The target is a DUF3347 domain-containing protein from Flavobacteriales.

Target sequence: MRNIIITILIGLSLLACADKKTKPENNLLQNAKDKSETKEETGNSFSVKEIISNYLDIKNALTKDDGKATAEAAKKLFETLETIKADALDKEKKSVFIDIYESMRENAEHISANAGNVEHQREHFALLSKDINDFTDSFGTAGLKLYLDFCPMYNKQKGAVWISEKKEIINPYYGPKMSDCGSVKREL

Starting minibinder: QESFEEHRARRLARIAFGALRDAESEEDAEKIIAWFAEKADRVMGPDTFRRFLELFREFVRAQ

The two are predicted to dock like this:
């Protein structure tokens, strides 16, 4: 097993460096992205769109500084996650899903339990936002046009990301106090 | 706390290593590597993908 892993790692590194850099990028990347979004959504035993939509409801409540609405939205995400059966997924997809699922569920639960403490909700929302980005990396966006946003000031200037269905920056970490803090880092 | 791109690379590398550790055959191992490599290449920029490969190798060596 170790020799196989070492051989594959060396081959993988060589392939990544040589093939990727020598090809015309824009058309191939665009075609791969379009195909991946379609195929990943089709093969899942759960609704990618529902998970993302539940997350966006949490984000939108935080932009209004509304801890009660945030907790209610997080409860819906938690309930959605509790209904998922991952047994039908391929081994690779199942490994990714289980890891992200456990983190999403934990963070959603903490947000739902803290209606009276928006600051604590935002701490878990930052972690949940990384989970949702990792989730879209593996399972796609269900055809939604989404933006990865970044505010450099949050978390003692370490910054934090979030995902939005709108190109306009409406910051969920500061709410109305600083709603325009951030920028779009990439389209998902 | 690590950067966002470091997080992405490390998480996927850890998951890929776990899946490979549990592989039942050379054929399974090859499928696992191909799947994770294609996924990482599609969603990561070159620097993050290189970091993913580095972190994966570190997981292997730490065993």
């Amino acid at each position: 097993m170790r020799n196989i892993i070492i051989t594959i790692l060396i081959g993988l590194s060589l392939l990544a460096c040589a093939d990727k850099k020598t090809k015309p990028e824009n058309n191939l990347l665009q075609n791969a992205k379009d195909k991946s979004e379609t195929k990943e959504e089709t093969g899942n035993s759960f609704s990618v769109k529902e998970i993302i939509s539940n997350y966006l409801d949490i984000k939108n409540a935080l932009t209004k500084d509304d801890g009660k609405a945030t907790a209610e939205a997080a409860k819906k995400l938690f309930e959605t996650l509790e209904t998922i059966k991952a047994d039908a997924l391929d081994k690779e997809k199942k490994s990714v899903f289980i890891d992200i699922y456990e983190s999403m569920r934990e963070n959603a639960e903490h947000i739902s339990a803290n209606a009276g403490n928006v600051e604590h909700q935002r701490e878990h929302f930052a972690l949940l936002s990384k989970d949702i980005n990792d989730f879209t990396d593996s399972f796609g966006t269900a055809g939604l046009k989404l933006y990865l946003d970044f505010c450099p000031m949050y978390n003692k200037q370490k910054g934090a990301v979030w995902i939005s269905e709108k190109k306009e920056i409406i910051n969920p970490y500061y709410g109305p106090k600083m709603s325009d803090c951030g920028s779009v880092k990439r389209e998902l | 706390q690590e950067s966002f791109e470091e997080h992405r690379a490390r998480r996927l590398a850890r998951i890929a290593f776990g899946a490979l550790r549990d592989a039942e055959s050379e054929e399974d191992a090859e499928k696992i590597i191909a799947w994770f490599a294609e996924k990482a290449d599609r969603v990561m920029g070159p620097d993050t993908f290189r970091r993913f490969l580095e972190l994966f190798r570190e997981f292997v060596r730490a065993q």

Every structure and outcome here is computed, and none has been measured.

## Design 1: A37V

We begin in the binder's second helix, where A37 just grazes target L12, and substitute valine. The result is a large predicted gain, so this design becomes the parent, the one we build on.

V37 itself only brushes target L29. Elsewhere, binder L20 picks up target I8, while binder F56 leaves target L9. A slightly larger side chain may settle the helices better, though these contacts hardly explain so large an effect.

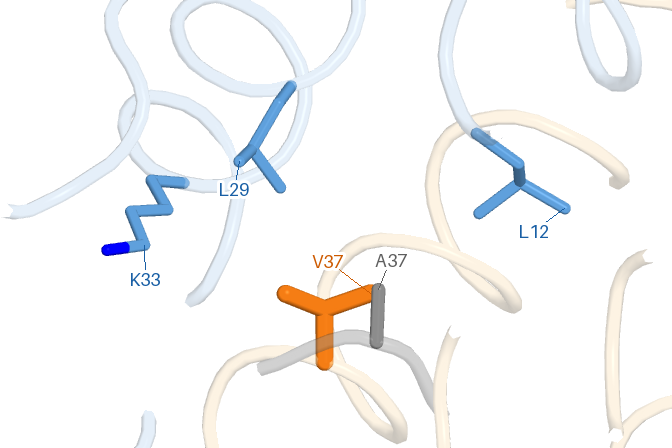
A37V beside target L12, L29 and K33, with the old side chain in gray, the new one in orange and target residues in blue. In every panel, a dashed line is a polar contact in that particular model; the text counts only contacts that most of the models share.

## Design 2: A23W

Binder A23 sits in a loop against target M1. Putting tryptophan here is expected to hurt badly, and we keep the parent.

The tryptophan still meets M1, but the binder shifts, and its F56 comes away from target L12. Probably the ring cannot fit without displacing the binder.

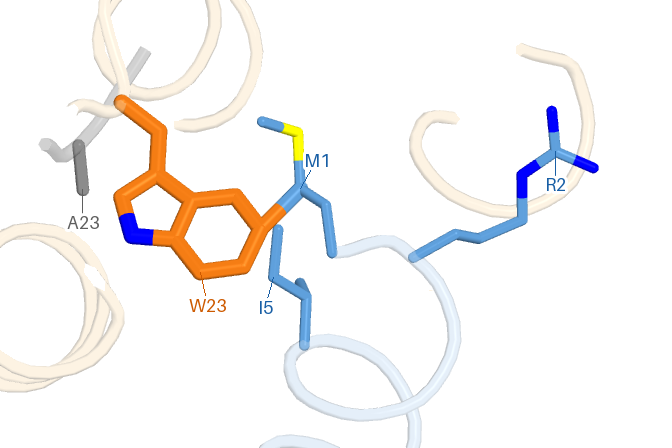
A23W with target M1, R2 and I5.

## Design 3: V37M

Now we return to binder V37, which lightly touches target L29, and try methionine. This design is far inferior by the score, so valine stays.

Methionine makes only glancing contact with target L12 and L29, and a new salt bridge from binder E24 to target K91 does not compensate. With valine ahead of both alanine and methionine, the position seems to suit compact, branched bulk.

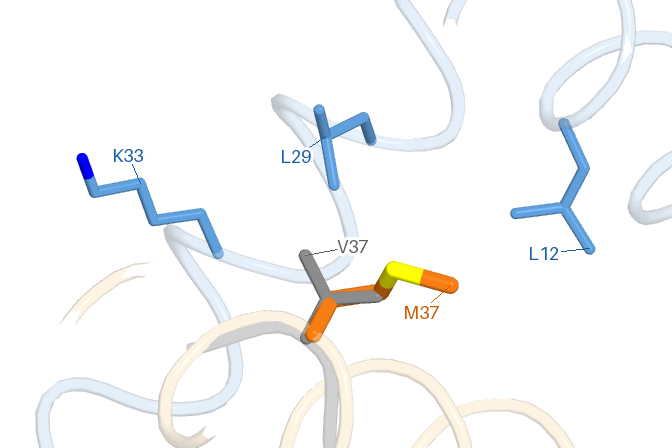
V37M near target L12, L29 and K33.

## Design 4: R11E and I15M

In the first helix, binder R11 forms salt bridges with target D99, D131 and D134 and lies against I100. Binder I15 rests on target S95, V96 and D99. Changing them to glutamate and methionine, respectively, brings a large predicted loss.

The binder can no longer be placed reliably. Repulsion between glutamate and the aspartates is the natural suspect, but we cannot separate it from the effect of I15M.

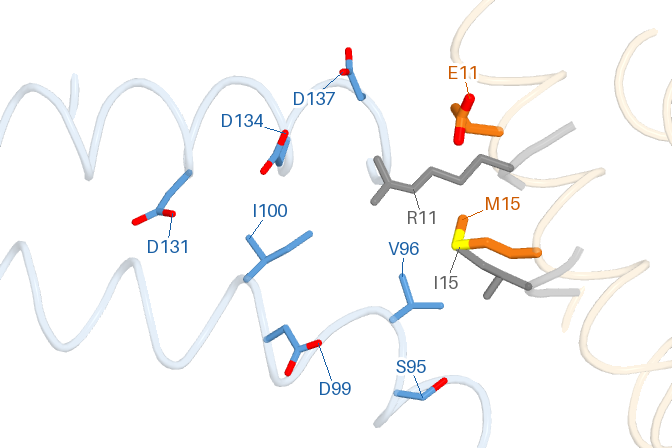
R11E and I15M among target S95, V96, D99, I100, D131 and D134.

## Design 5: F4Y and I33V

Here we add a hydroxyl to binder F4, which nestles among target K130, N133, L148 and V161, and shorten binder I33, which touches target I8. The design is expected to be a much weaker binder, and we keep neither substitution.

Y4 hydrogen-bonds to N133 and retains L148 and V161, but loses its packing against K130. V33 still reaches I8. The cost could come from burying a polar group, from thinner hydrophobic packing, or both.

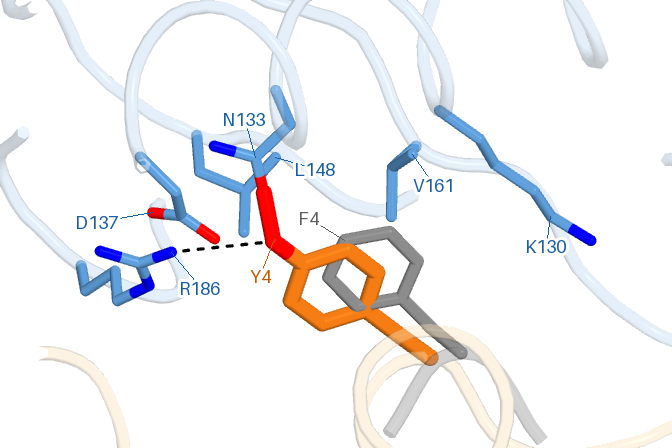
F4Y with target K130, N133, L148 and V161.

## Design 6: E38N

Binder E38, in the second helix, leans on target S36. Asparagine in its place is predicted to be beneficial, and we carry it forward.

N38 lies against target K33 instead. A shorter, neutral side chain may fit more comfortably, although the contacts offer no clear reason.

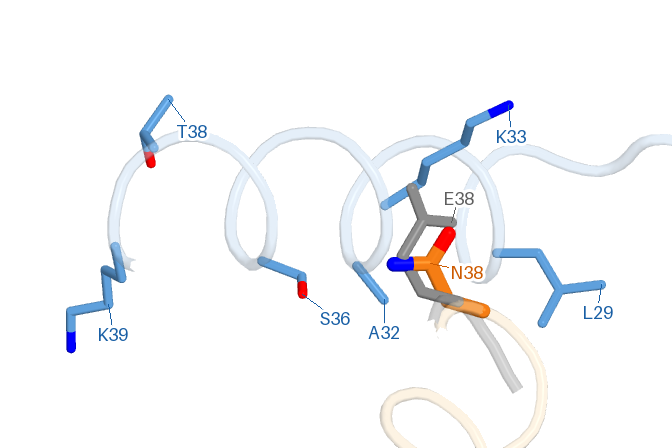
E38N near target K33 and S36.

## Design 7: H7N

On the first helix, binder H7 rests against target K130 and hydrogen-bonds to target D134. Asparagine here is predicted to be strongly deleterious, so histidine remains.

No dependable binding arrangement emerges. Perhaps the small, neutral amide engages neither charged neighbor well enough to replace the ring.

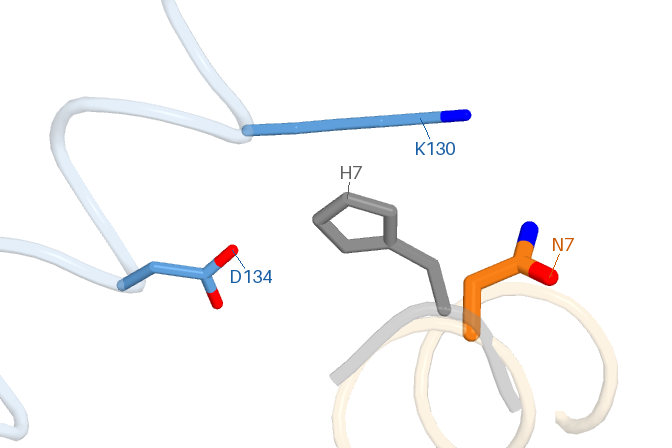
H7N with target K130 and D134.

## Design 8: H7N and D28M

This design pairs H7N, beside target K130 and D134, with methionine at binder D28. That second-helix aspartate forms a salt bridge with target K91 but sits near the like-charged target E92. Again we get a large predicted loss against the parent.

The binder's placement is uncertain. Since H7N does that alone, we learn only that D28M fails to rescue it.

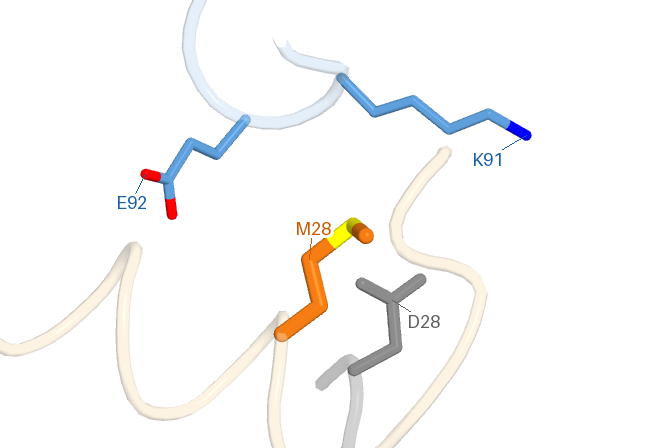
D28M beside target K91 and E92.

## Design 9: D41V

Further along the second helix, binder D41 makes a salt bridge with target K23. With valine there, the design is inferior by the score and is set aside.

V41 finds no lasting partner, and the bridge from binder R42 to target E40 also disappears, along with some packing. Those lost charge pairs plausibly account for the decline.

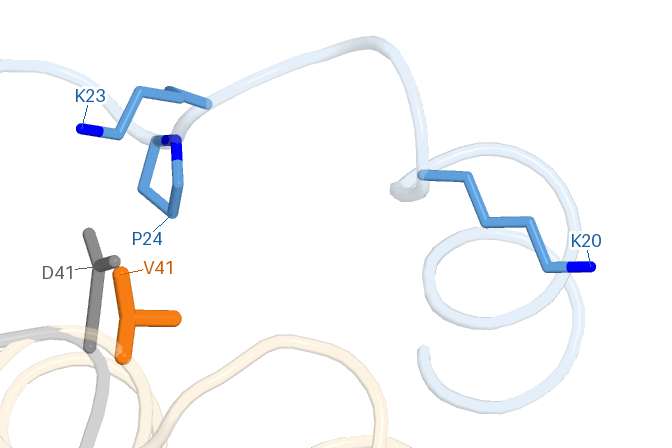
D41V with target K20, K23 and P24.

## Design 10: D41R

Suppose we take the same aspartate, paired with target K23, and reverse its charge. Arginine is expected to help, and it joins the parent.

R41 only skims target L15, P24 and K33. Binder K39 gains a hydrogen bond to the backbone of target D137, while binder N38 loses target K33. So the K23 bridge appears dispensable, and valine's trouble may instead be its branched, nonpolar side chain. Arginine may act partly by favoring the helix.

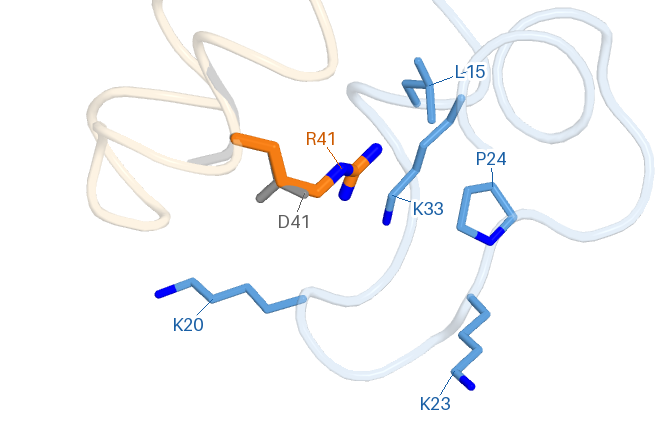
D41R among target L15, K23, P24 and K33.

## Design 11: A19V and M44F

We now enlarge two binder residues: first-helix A19, which scarcely reaches target S95, and loop residue M44, which has no consistent target contact. The design is superior by the score, and both substitutions go forward.

V19 settles against target K91, and F44 grazes target D137. Binder I32 also meets K91, and binder E5 forms a salt bridge with target R186, though binder V60 loses target L9. Fuller packing may explain the gain, but neither substitution can be credited alone.

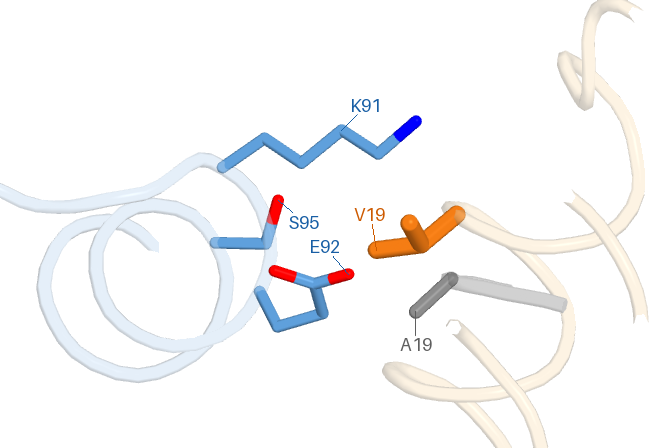
A19V with target K91, E92 and S95.

## Design 12: Q1F

The binder's first residue, Q1, lies against target K158. Phenylalanine here is predicted to be neutral, and the parent stands.

F1 keeps that contact. Binder R41 gains a salt bridge with target D19 as binder E5 loses its bridge to target R186. Those changes may cancel, and chain ends are often tolerant.

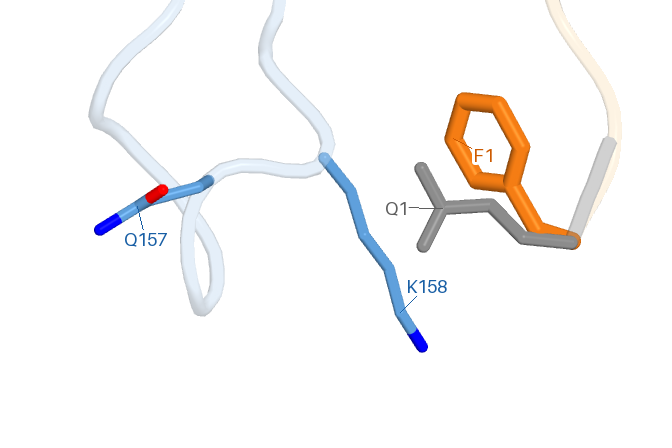
Q1F beside target Q157 and K158.

## Design 13: R8E and F36R

Binder R8 pairs with target D137, close to the positive target R186, while binder F36 covers target E92 and V96. We make the first a glutamate and the second an arginine. Together they are expected to hurt severely, and both are dropped.

There is no trustworthy complex to inspect. Glutamate could repel D137, and arginine could spoil the packing on V96; either might suffice.

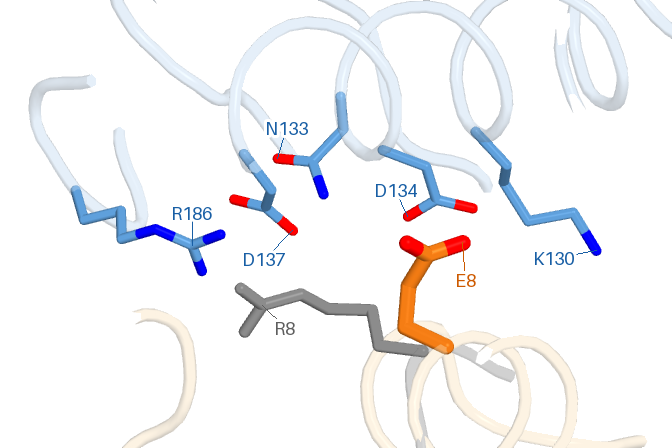
R8E, with the variant laid onto the parent's pose, near target D134, D137 and R186.

## Design 14: H7D

Back at binder H7, which touches target K130 and bonds to target D134, we try aspartate. The design is about level by the score, so the parent is unchanged.

D7 forms a salt bridge with K130. Elsewhere, binder Q1 meets target F150 and binder E5 loses target R186. The new bridge may make up for histidine's contacts in a way that uncharged asparagine cannot.

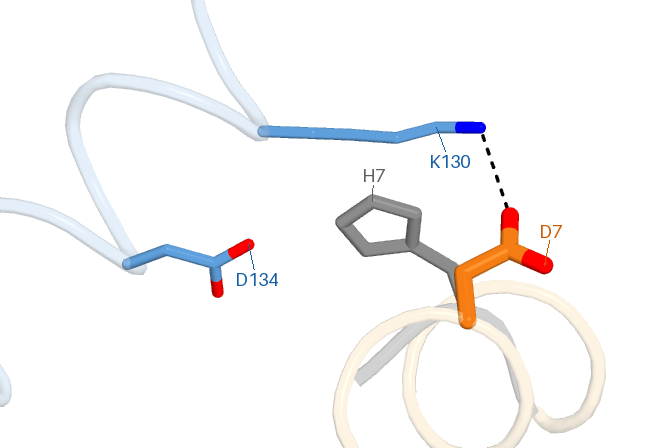
H7D with target K130 and D134.

## Design 15: L20V and K39L

Binder L20 sits against target I5, and binder K39 hydrogen-bonds to target S138. Substituting valine and leucine, respectively, gives neither a predicted gain nor a loss, and we keep the parent.

V20 still reaches I5, while L39 only brushes target D137 and S138. The binder's second helix gains packing on target E92 and I8, and its third loses packing on target L12 and I10, possibly an even trade.

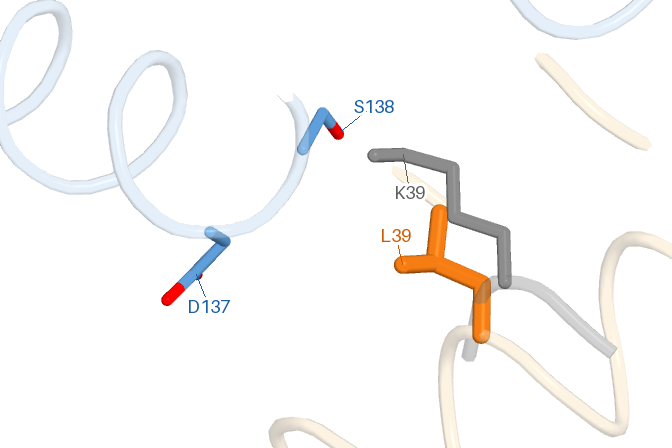
K39L near target D137 and S138.

## What this target wants

The best design overall is design 11, which carries A19V, A37V, E38N, D41R and M44F. It is expected to be a much stronger binder than the start, and its interface is modelled with confidence.

Final sequence: QESFEEHRARRLARIAFGVLRDAESEEDAEKIIAWFVNKARRVFGPDTFRRFLELFREFVRAQ

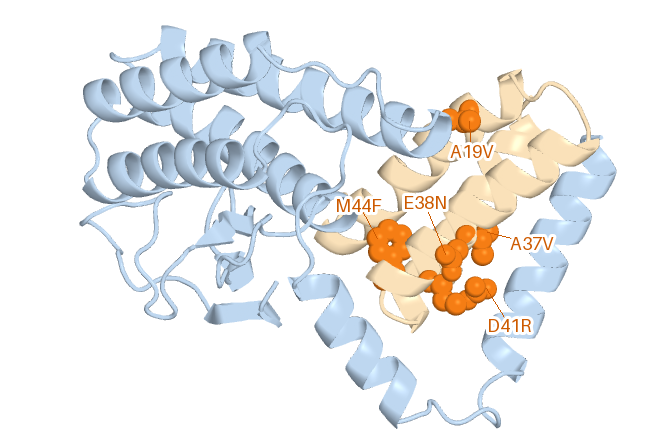
The final complex, with the target in pale blue, the binder in pale orange and side chains that differ from the start as orange spheres.

On the binder's first helix, the predictions favor keeping R8, R11 and R14 opposite the acidic patch of target D99, D131, D134 and D137. They also favor F4 against target L148 and V161, and nonpolar I15, W35 and F36 around target V96. That advice rests on modelled contacts and paired substitutions. Binder position 7 is tested alone, and accepts histidine or aspartate beside target K130.

Binder L20, I33, L53, F56 and V60 supply hydrophobic cover for the target's I5, L9 and L12. On the second helix, the predictions prefer compact valine at 37, which ends up against target L12, asparagine at 38 and arginine at 41. Binder V19 and F44 are favored as a pair.

They argue against tryptophan at binder position 23, methionine at 37, asparagine at 7 and valine at 41, and, more tentatively, against glutamate at 8 or 11, facing the target's aspartates.